Minibinder design against a Bifidobacterium XRE family regulator

The target is an XRE family transcriptional regulator from Bifidobacterium, or possibly one domain of it. The binding site is mostly helical, with one face running from Y9 to D26, a short loop from G58 to N61, and an adjoining helix bearing D68, L71 and E72.

Target sequence: MGDQNQYDYRELAYDLHKAAGDLLEDLVALRKSRCMTQRQLAAGMNVSQSYVSQIENGETNLVSLLTDYALEVGARITYVVEPAEQRPKGSRDAFRQEGIADGNGR

Starting binder, 75 residues: SPLTDREKRLLKVHTNQLKLNFRKFKEAKAKGDEKQIAIARRQLTYILIYLEYKKPAQENPDIKALMDEVKEALQ

This is the structural model for those sequences.
């Protein structure tokens, strides 16, 4: 009977910290695959290039609060990073439909 | 065997996270800020849990020394 939460706190902490690092590295890999420099990314974010470098080198506390939250609620997180151009086919896109004026309903 | 580029970057990222939070821990202790001490202690604890399972961290003298220094400070 699984009436008690059966997870190893140390294993969960390991998994959450690993997931946060993997998220960062997957984002960095995507930036590189687009041949985008840190300077170009920084310009788009309206921040300094050195700040982008600090992010990518793990010199900021980017996800530590969410990781801590997840650890306390007993949640394991896995991040999936996909290029934004990739969308599920065949599903209705509610975001796109909000701006479409179909005045006849026809 | 040599580390992949991804493994090298992940090791650097987690080591830098350890350094950042250790600096915050020491600053919080110097100020007597018990809330910030507790926050930094939690972060240090599970960064150490992650690194303890990474042989490249254990085999790098500088990283190992940092991990040991942090463990001593947390006692």
């Amino acid at each position: 009977m699984g009436d008690q939460n059966q997870y190893d706190y140390r294993e969960l902490a390991y998994d959450l910290h690993k997931a946060a690092g993997d998220l960062l590295e997957d984002l960095v890999a995507l930036r590189k695959s687009r041949c985008m420099t840190q300077r170009q990314l920084a310009a788009g974010m309206n921040v300094s290039q050195s700040y982008v470098s600090q992010i990518e080198n793990g010199e900021t506390n980017l996800v530590s609060l969410l990781t801590d939250y997840a650890l306390e609620v007993g949640a394991r997180i896995t991040y999936v990073v996909e290029p934004a151009e990739q969308r599920p086919k065949g599903s209705r896109d509610a975001f796109r439909q909000e701006g479409i004026a179909d005045g006849n309903g026809r | 065997s040599p580390l992949t580029d991804r493994e090298k970057r992940l090791l650097k990222v987690h080591t830098n996270q350890l350094k950042l939070n250790f600096r915050k821990f020491k600053e919080a202790k110097a100020k007597g800020d018990e809330k910030q001490i507790a926050i930094a202690r939690r972060q240090l604890t599970y960064i150490l849990i992650y690194l303890e399972y990474k042989k490249p961290a254990q085999e790098n003298p500088d990283i190992k020394a940092l991990m040991d220094e942090v463990k001593e400070a947390l006692q």

The binder met this site mainly through its first two helices. All structures were computed, and each effect came from comparing predicted interfaces, with nothing measured. Every mutation was in the binder and was made on the best design so far, which was replaced only when a variant improved on it.

Design 1. Of the starting design and the Y53R+K54E variant, the better predicted binder was the variant, which was carried forward. At the end of helix 2, R53 lay against target Y14 as the tyrosine had, and added a salt bridge to target E11. In the following loop, E54 kept a hydrogen bond to target Y14 but lost the lysine's packing. The new charge pair plausibly helped, though the mutations were not separated.

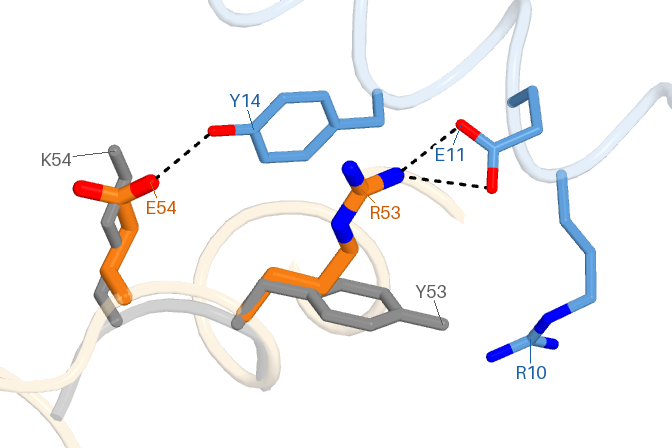
Y53R+K54E beside target R10, E11 and Y14, with old side chains in gray, new ones in orange and target residues in blue. Here and below, any dashes link polar atoms that lie close in one sampled model; the text goes by what most predictions agree on, which may be fewer bonds.

Design 2. For predicted binding, N16D+Y46W was very harmful. In helix 1, N16 had hydrogen-bonded to the backbone of target N57 and touched target E59, whereas D16 made no lasting contact. Aspartate lacks the amide donor and may have been repelled by that glutamate. In helix 2, W46 still touched target A13 and L71 but lost H17. Either change could have been responsible.

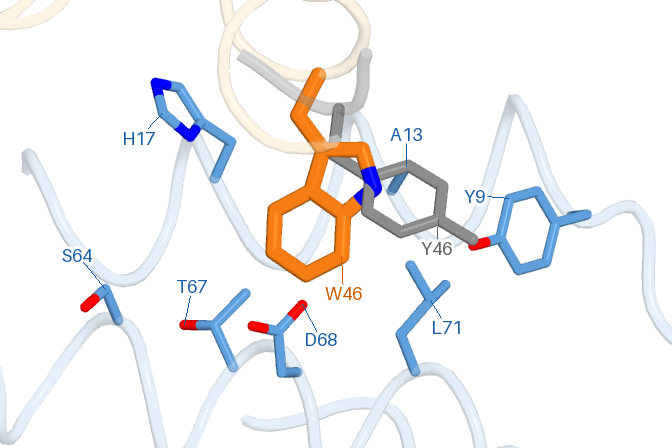
Y46W among target Y9, A13, H17, D68 and L71.

Design 3. With L10A+R53K applied, modelled binding was reduced. In helix 1, L10 had rested on target G21 and E25, while the shorter alanine only grazed E25. K53 stayed against target Y14 but, despite its positive charge, formed no salt bridge with target E11. Both losses may have contributed.

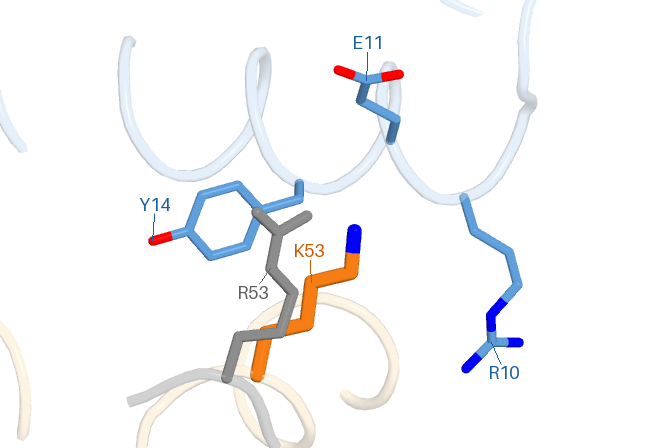
R53K beside target R10, E11 and Y14.

Design 4. The R53L substitution lowered predicted affinity. Leucine preserved the contact with target Y14 but could not pair with target E11. As this mutation came alone, it suggested that arginine's charged tip added something that hydrophobic packing did not replace.

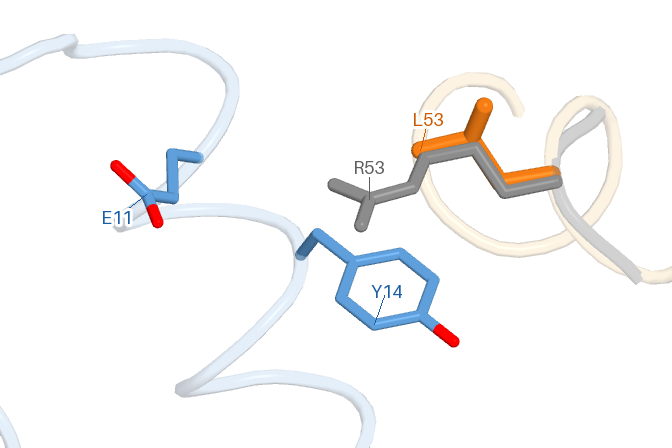
R53L beside target E11 and Y14.

Design 5. The R9V+I49W mutant showed greatly diminished binding in the model. In helix 1, V9 still touched target E25 but lost arginine's salt bridge to it, and relieving a like-charge approach to target K32 evidently did not compensate. In helix 2, W49 kept target R10 and A13 while trading Y14 for Y9. The lost charge pair, the bulky indole or both may have been costly.

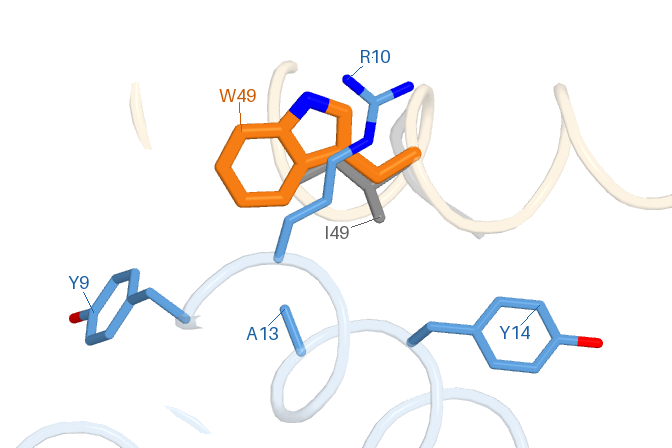
I49W among target Y9, R10, A13 and Y14.

Design 6. Against the best design so far, V13Y+Q43R was predicted to bind better, and both mutations were kept. In helix 1, Y13 retained valine's contacts with target L24 and G58 and exchanged N57 for G21, where the lack of a side chain can leave room for a ring. In helix 2, Q43 had only brushed target S64 and D68. R43 lay along both, reached target N61 and formed a salt bridge with D68. Binder N21 also gained a hydrogen bond to target N61. The credit could not be divided.

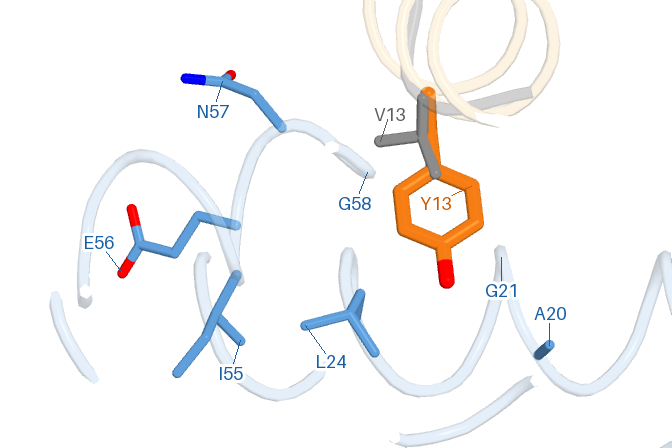
V13Y among target G21, L24, N57 and G58.

Design 7. Y46N was beneficial for predicted binding and joined the best design so far. Asparagine kept the contacts with target A13 and H17, gave up L71, and both touched and hydrogen-bonded to target Y9. Binder I49 also settled against target A13. A smaller side chain able to bond with Y9 apparently suited this partly polar spot better than the ring had.

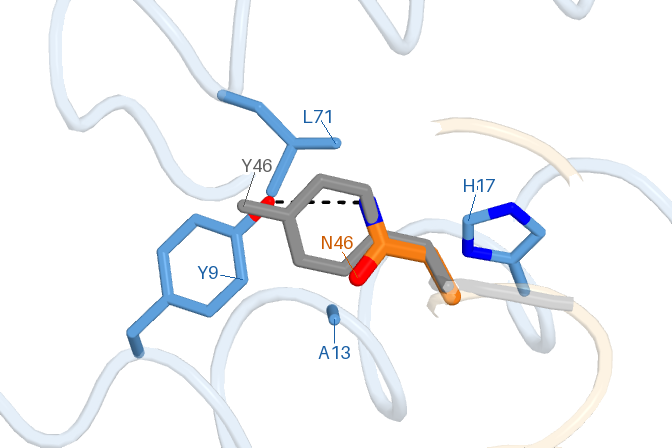
Y46N among target Y9, A13, H17 and L71.

Design 8. With Q17M applied, binding was expected to be maintained, and the mutation was not kept. In helix 1, methionine lost glutamine's side-chain hydrogen bonds to the backbone of target G58 and T60. The packing against G58 and the bond between the two main chains survived, suggesting that these mattered more than the amide.

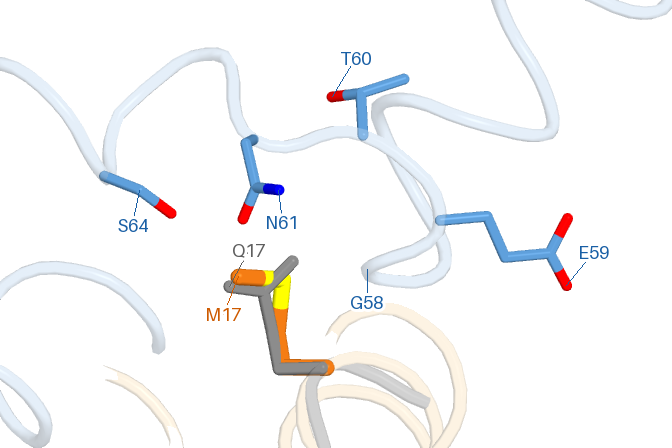
Q17M beside target G58, E59, T60 and N61.

Design 9. The K12R+Y50E substitutions reduced computed affinity. In helix 1, R12 hydrogen-bonded to target N57, which lysine had simply touched. In helix 2, Y50 had spanned target Y14, H17 and K18, but glutamate lost K18 despite their opposite charges. Binder E54 also lost its hydrogen bond to target Y14. Removing the ring seemed the likelier cause, though it was not tested alone.

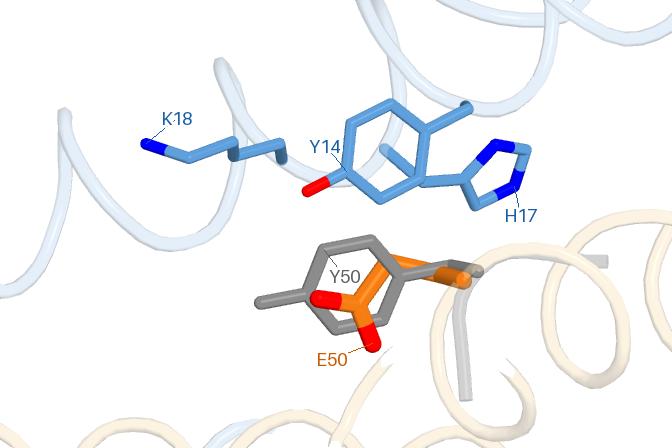
Y50E beside target Y14, H17 and K18.

Design 10. In the N46E+R53M mutant, predicted binding was preserved, so the best design so far stood. E46 hydrogen-bonded to target Y9 and now H17 as well, and touched L71, but sat near the like charge of target D68. M53 kept target Y14 and lost the salt bridge to E11. Given the R53L result, gains at position 46 may have offset a loss at 53, or methionine may have been better tolerated than leucine.

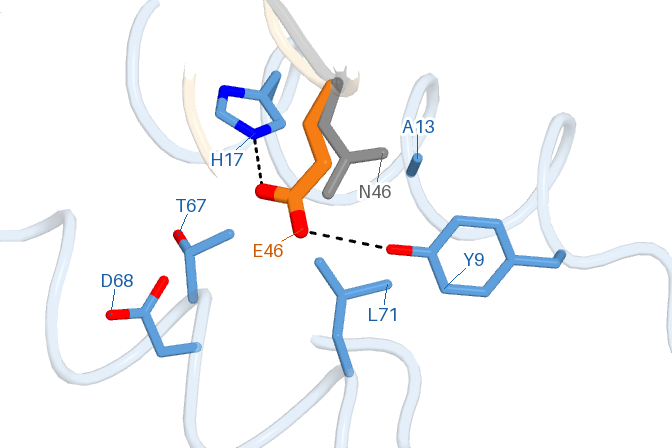
N46E among target Y9, A13, H17, D68 and L71.

Design 11. Of the best design so far and the Y50R+E52W variant, the former was by far the better predicted binder. R50 touched the same target residues as tyrosine, Y14, H17 and K18. In helix 2, E52 had only skimmed target R10, and W52 found no stable partner. These small contact changes did not explain so large a drop, though a positive charge beside target K18 may have been unfavorable.

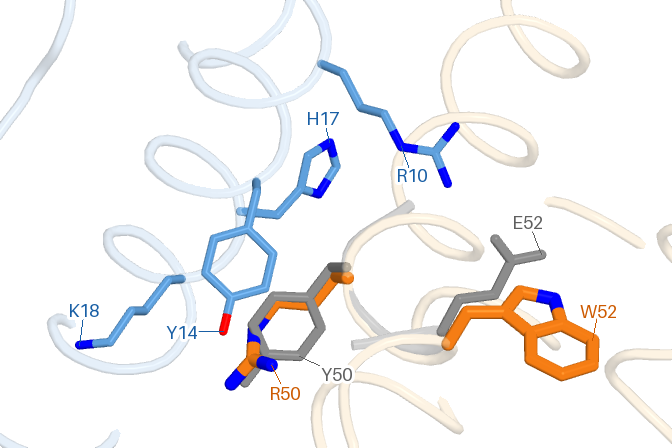
Y50R+E52W near target R10, Y14, H17 and K18.

Design 12. For modelled binding, K24S was inconsequential and was not retained. This helix 1 lysine had made only glancing contact with target N61, and serine made no persistent contact, as expected of a peripheral position. Binder R43 lost its packing against target D68, though not the salt bridge, at no evident cost.

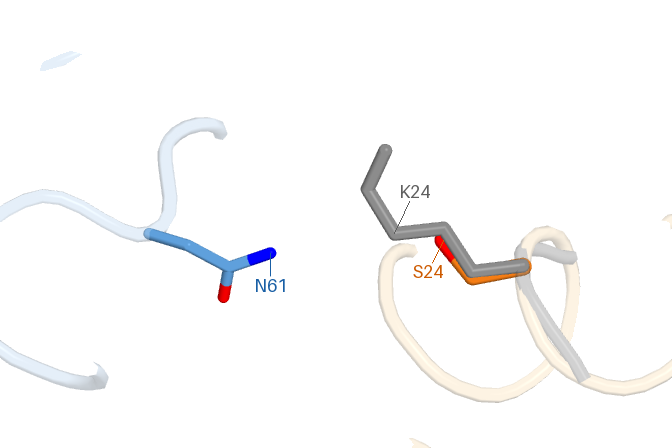
K24S near target N61.

Design 13. With N16D+L20V applied, predicted binding fell sharply. D16 again let go of the target loop, and the shorter V20 in helix 1 no longer reached target E59 and T60 as leucine had. Binder Q17 also lost its main-chain bond to target G58 and its bond to the T60 backbone, so the grip on the whole loop appeared to loosen. Both designs containing N16D had fared badly, which cast suspicion on it without isolating it.

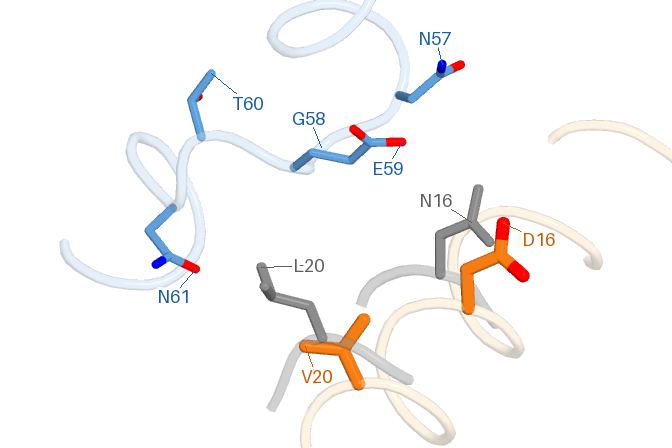
N16D+L20V along target N57, G58, E59, T60 and N61.

Design 14. The L10R+Y13D substitutions greatly reduced predicted affinity. R10 in the binder exchanged leucine's packing against target G21 and E25 for a salt bridge to D22, and came close to the positive target K18. D13 lost the ring's contacts with target G21, L24 and G58 and sat near the negative E25. Binder Q17 again lost its main-chain bond to target G58. Charges seemed a poor substitute for packing on this patch.

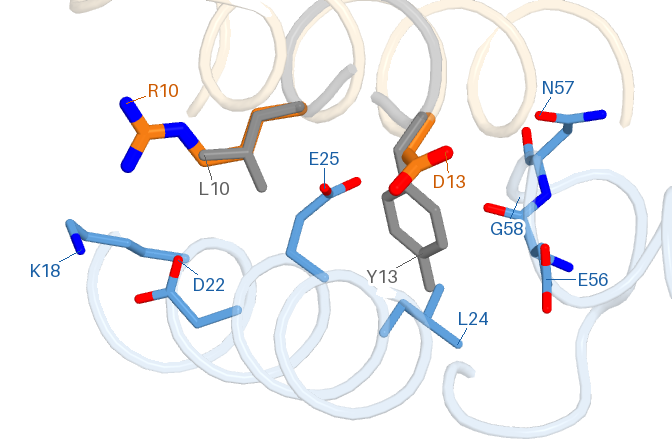
L10R+Y13D near target K18, D22, L24, E25 and G58.

Design 15. The R42Q+R43Y mutant had much weaker computed binding. In helix 2, Q42 made a hydrogen bond to target E72 in place of a salt bridge. Y43 touched target H17, S64 and D68, but lost N61 and the charge pairing with D68. Binder N21 also lost its bond to target N61. This acidic stretch of the target probably favored positive partners.

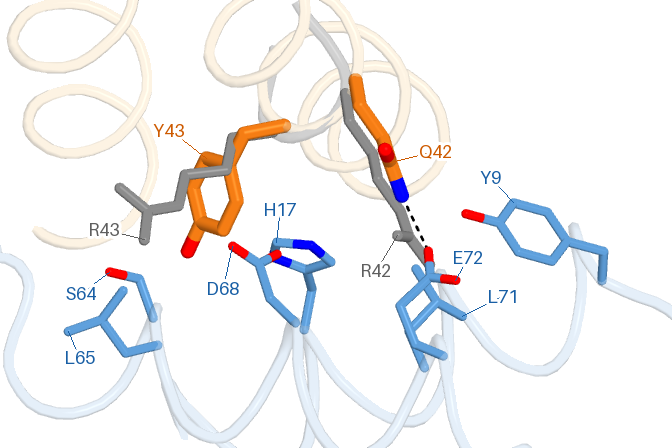
R42Q+R43Y near target H17, S64, D68 and E72.

Design 16. Between the best design so far and R6T+R43E, the model favored the former. In helix 1, T6 hydrogen-bonded to target E25 but gave up arginine's salt bridges to D22 and D26. E43 lost the contacts with target N61 and S64 and faced D68 with a like charge. Each mutation removed a positive charge from an acidic patch, so either could have accounted for the decline.

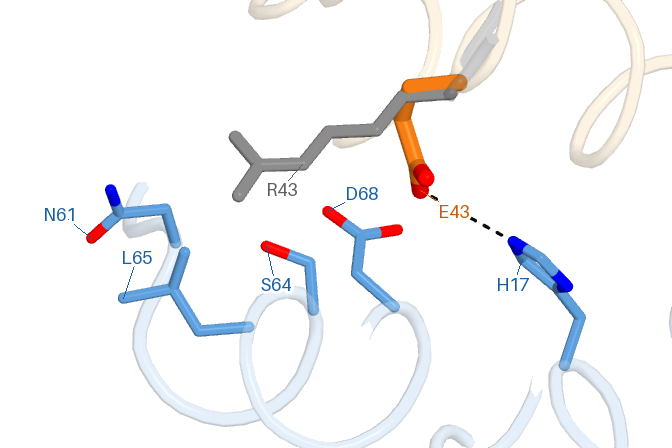
R43E near target N61, S64 and D68.

Design 17. Y13V+L20F was harmful to predicted binding. Back at position 13, valine touched only target N57, leaving G21, L24 and G58. F20 kept leucine's contacts with target E59 and T60 and added N61, while binder R43 lost its packing against target N61 and D68. The result was consistent with a useful role for the tyrosine, although phenylalanine might also have disturbed its neighbors.

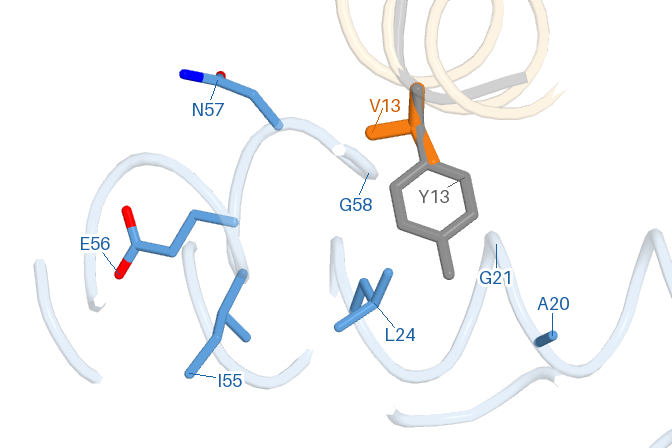
Y13V among target G21, L24, N57 and G58.

Design 18. With L10M+Y50S applied, binding was expected to be much weaker. M10 kept leucine's contacts with target G21 and E25 and added D22. S50 still touched target Y14 and H17, and hydrogen-bonded to H17 and the A13 backbone, but no longer reached K18. The new bonds probably could not replace the broad surface of the ring, though methionine was not cleared of blame.

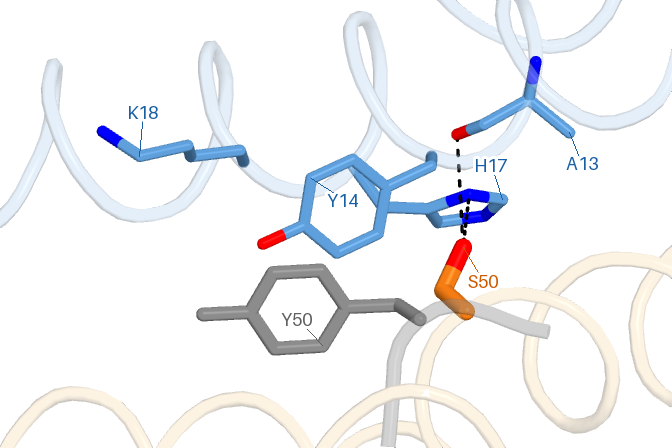
Y50S beside target A13, Y14, H17 and K18.

The best design overall was design 7, carrying V13Y+Q43R+Y46N+Y53R+K54E. It was predicted to bind far better than the start, with a confidently modelled interface.

Final sequence: SPLTDREKRLLKYHTNQLKLNFRKFKEAKAKGDEKQIAIARRRLTNILIYLEREKPAQENPDIKALMDEVKEALQ

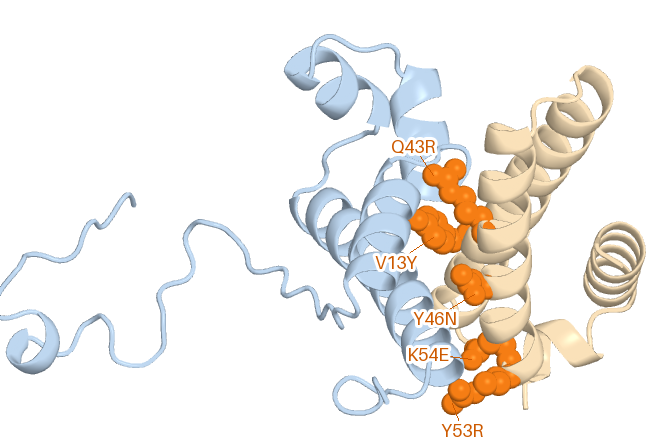
The final complex, with the target in pale blue, the binder in pale orange and the side chains that differ from the start as orange spheres.

The predictions favored a binder that met the target's acidic patches with arginine: R6 at target D22 and D26, R9 at E25, R42 at E72, R43 at D68 and R53 at E11. Between these, they favored uncharged packing, with binder L10 and Y13 over target G21, I49 against target R10 and A13, and Y50 across target Y14, H17 and K18. Binder position 46 suited a polar side chain able to hydrogen-bond to target Y9. The target loop was held by an amide at binder position 16, the main chain at 17 and leucine at 20, while the side chains at 17 and 24 tolerated the replacements tried.

The predictions disfavored acids at binder positions 13, 16 and 43, each near a target carboxylate, along with shortening L10 or L20, replacing Y50, and adding tryptophan at 46, 49 or 52. Most of this evidence came from paired mutations. Only the preferences for asparagine over tyrosine at 46 and arginine over leucine at 53 rested on mutations made alone.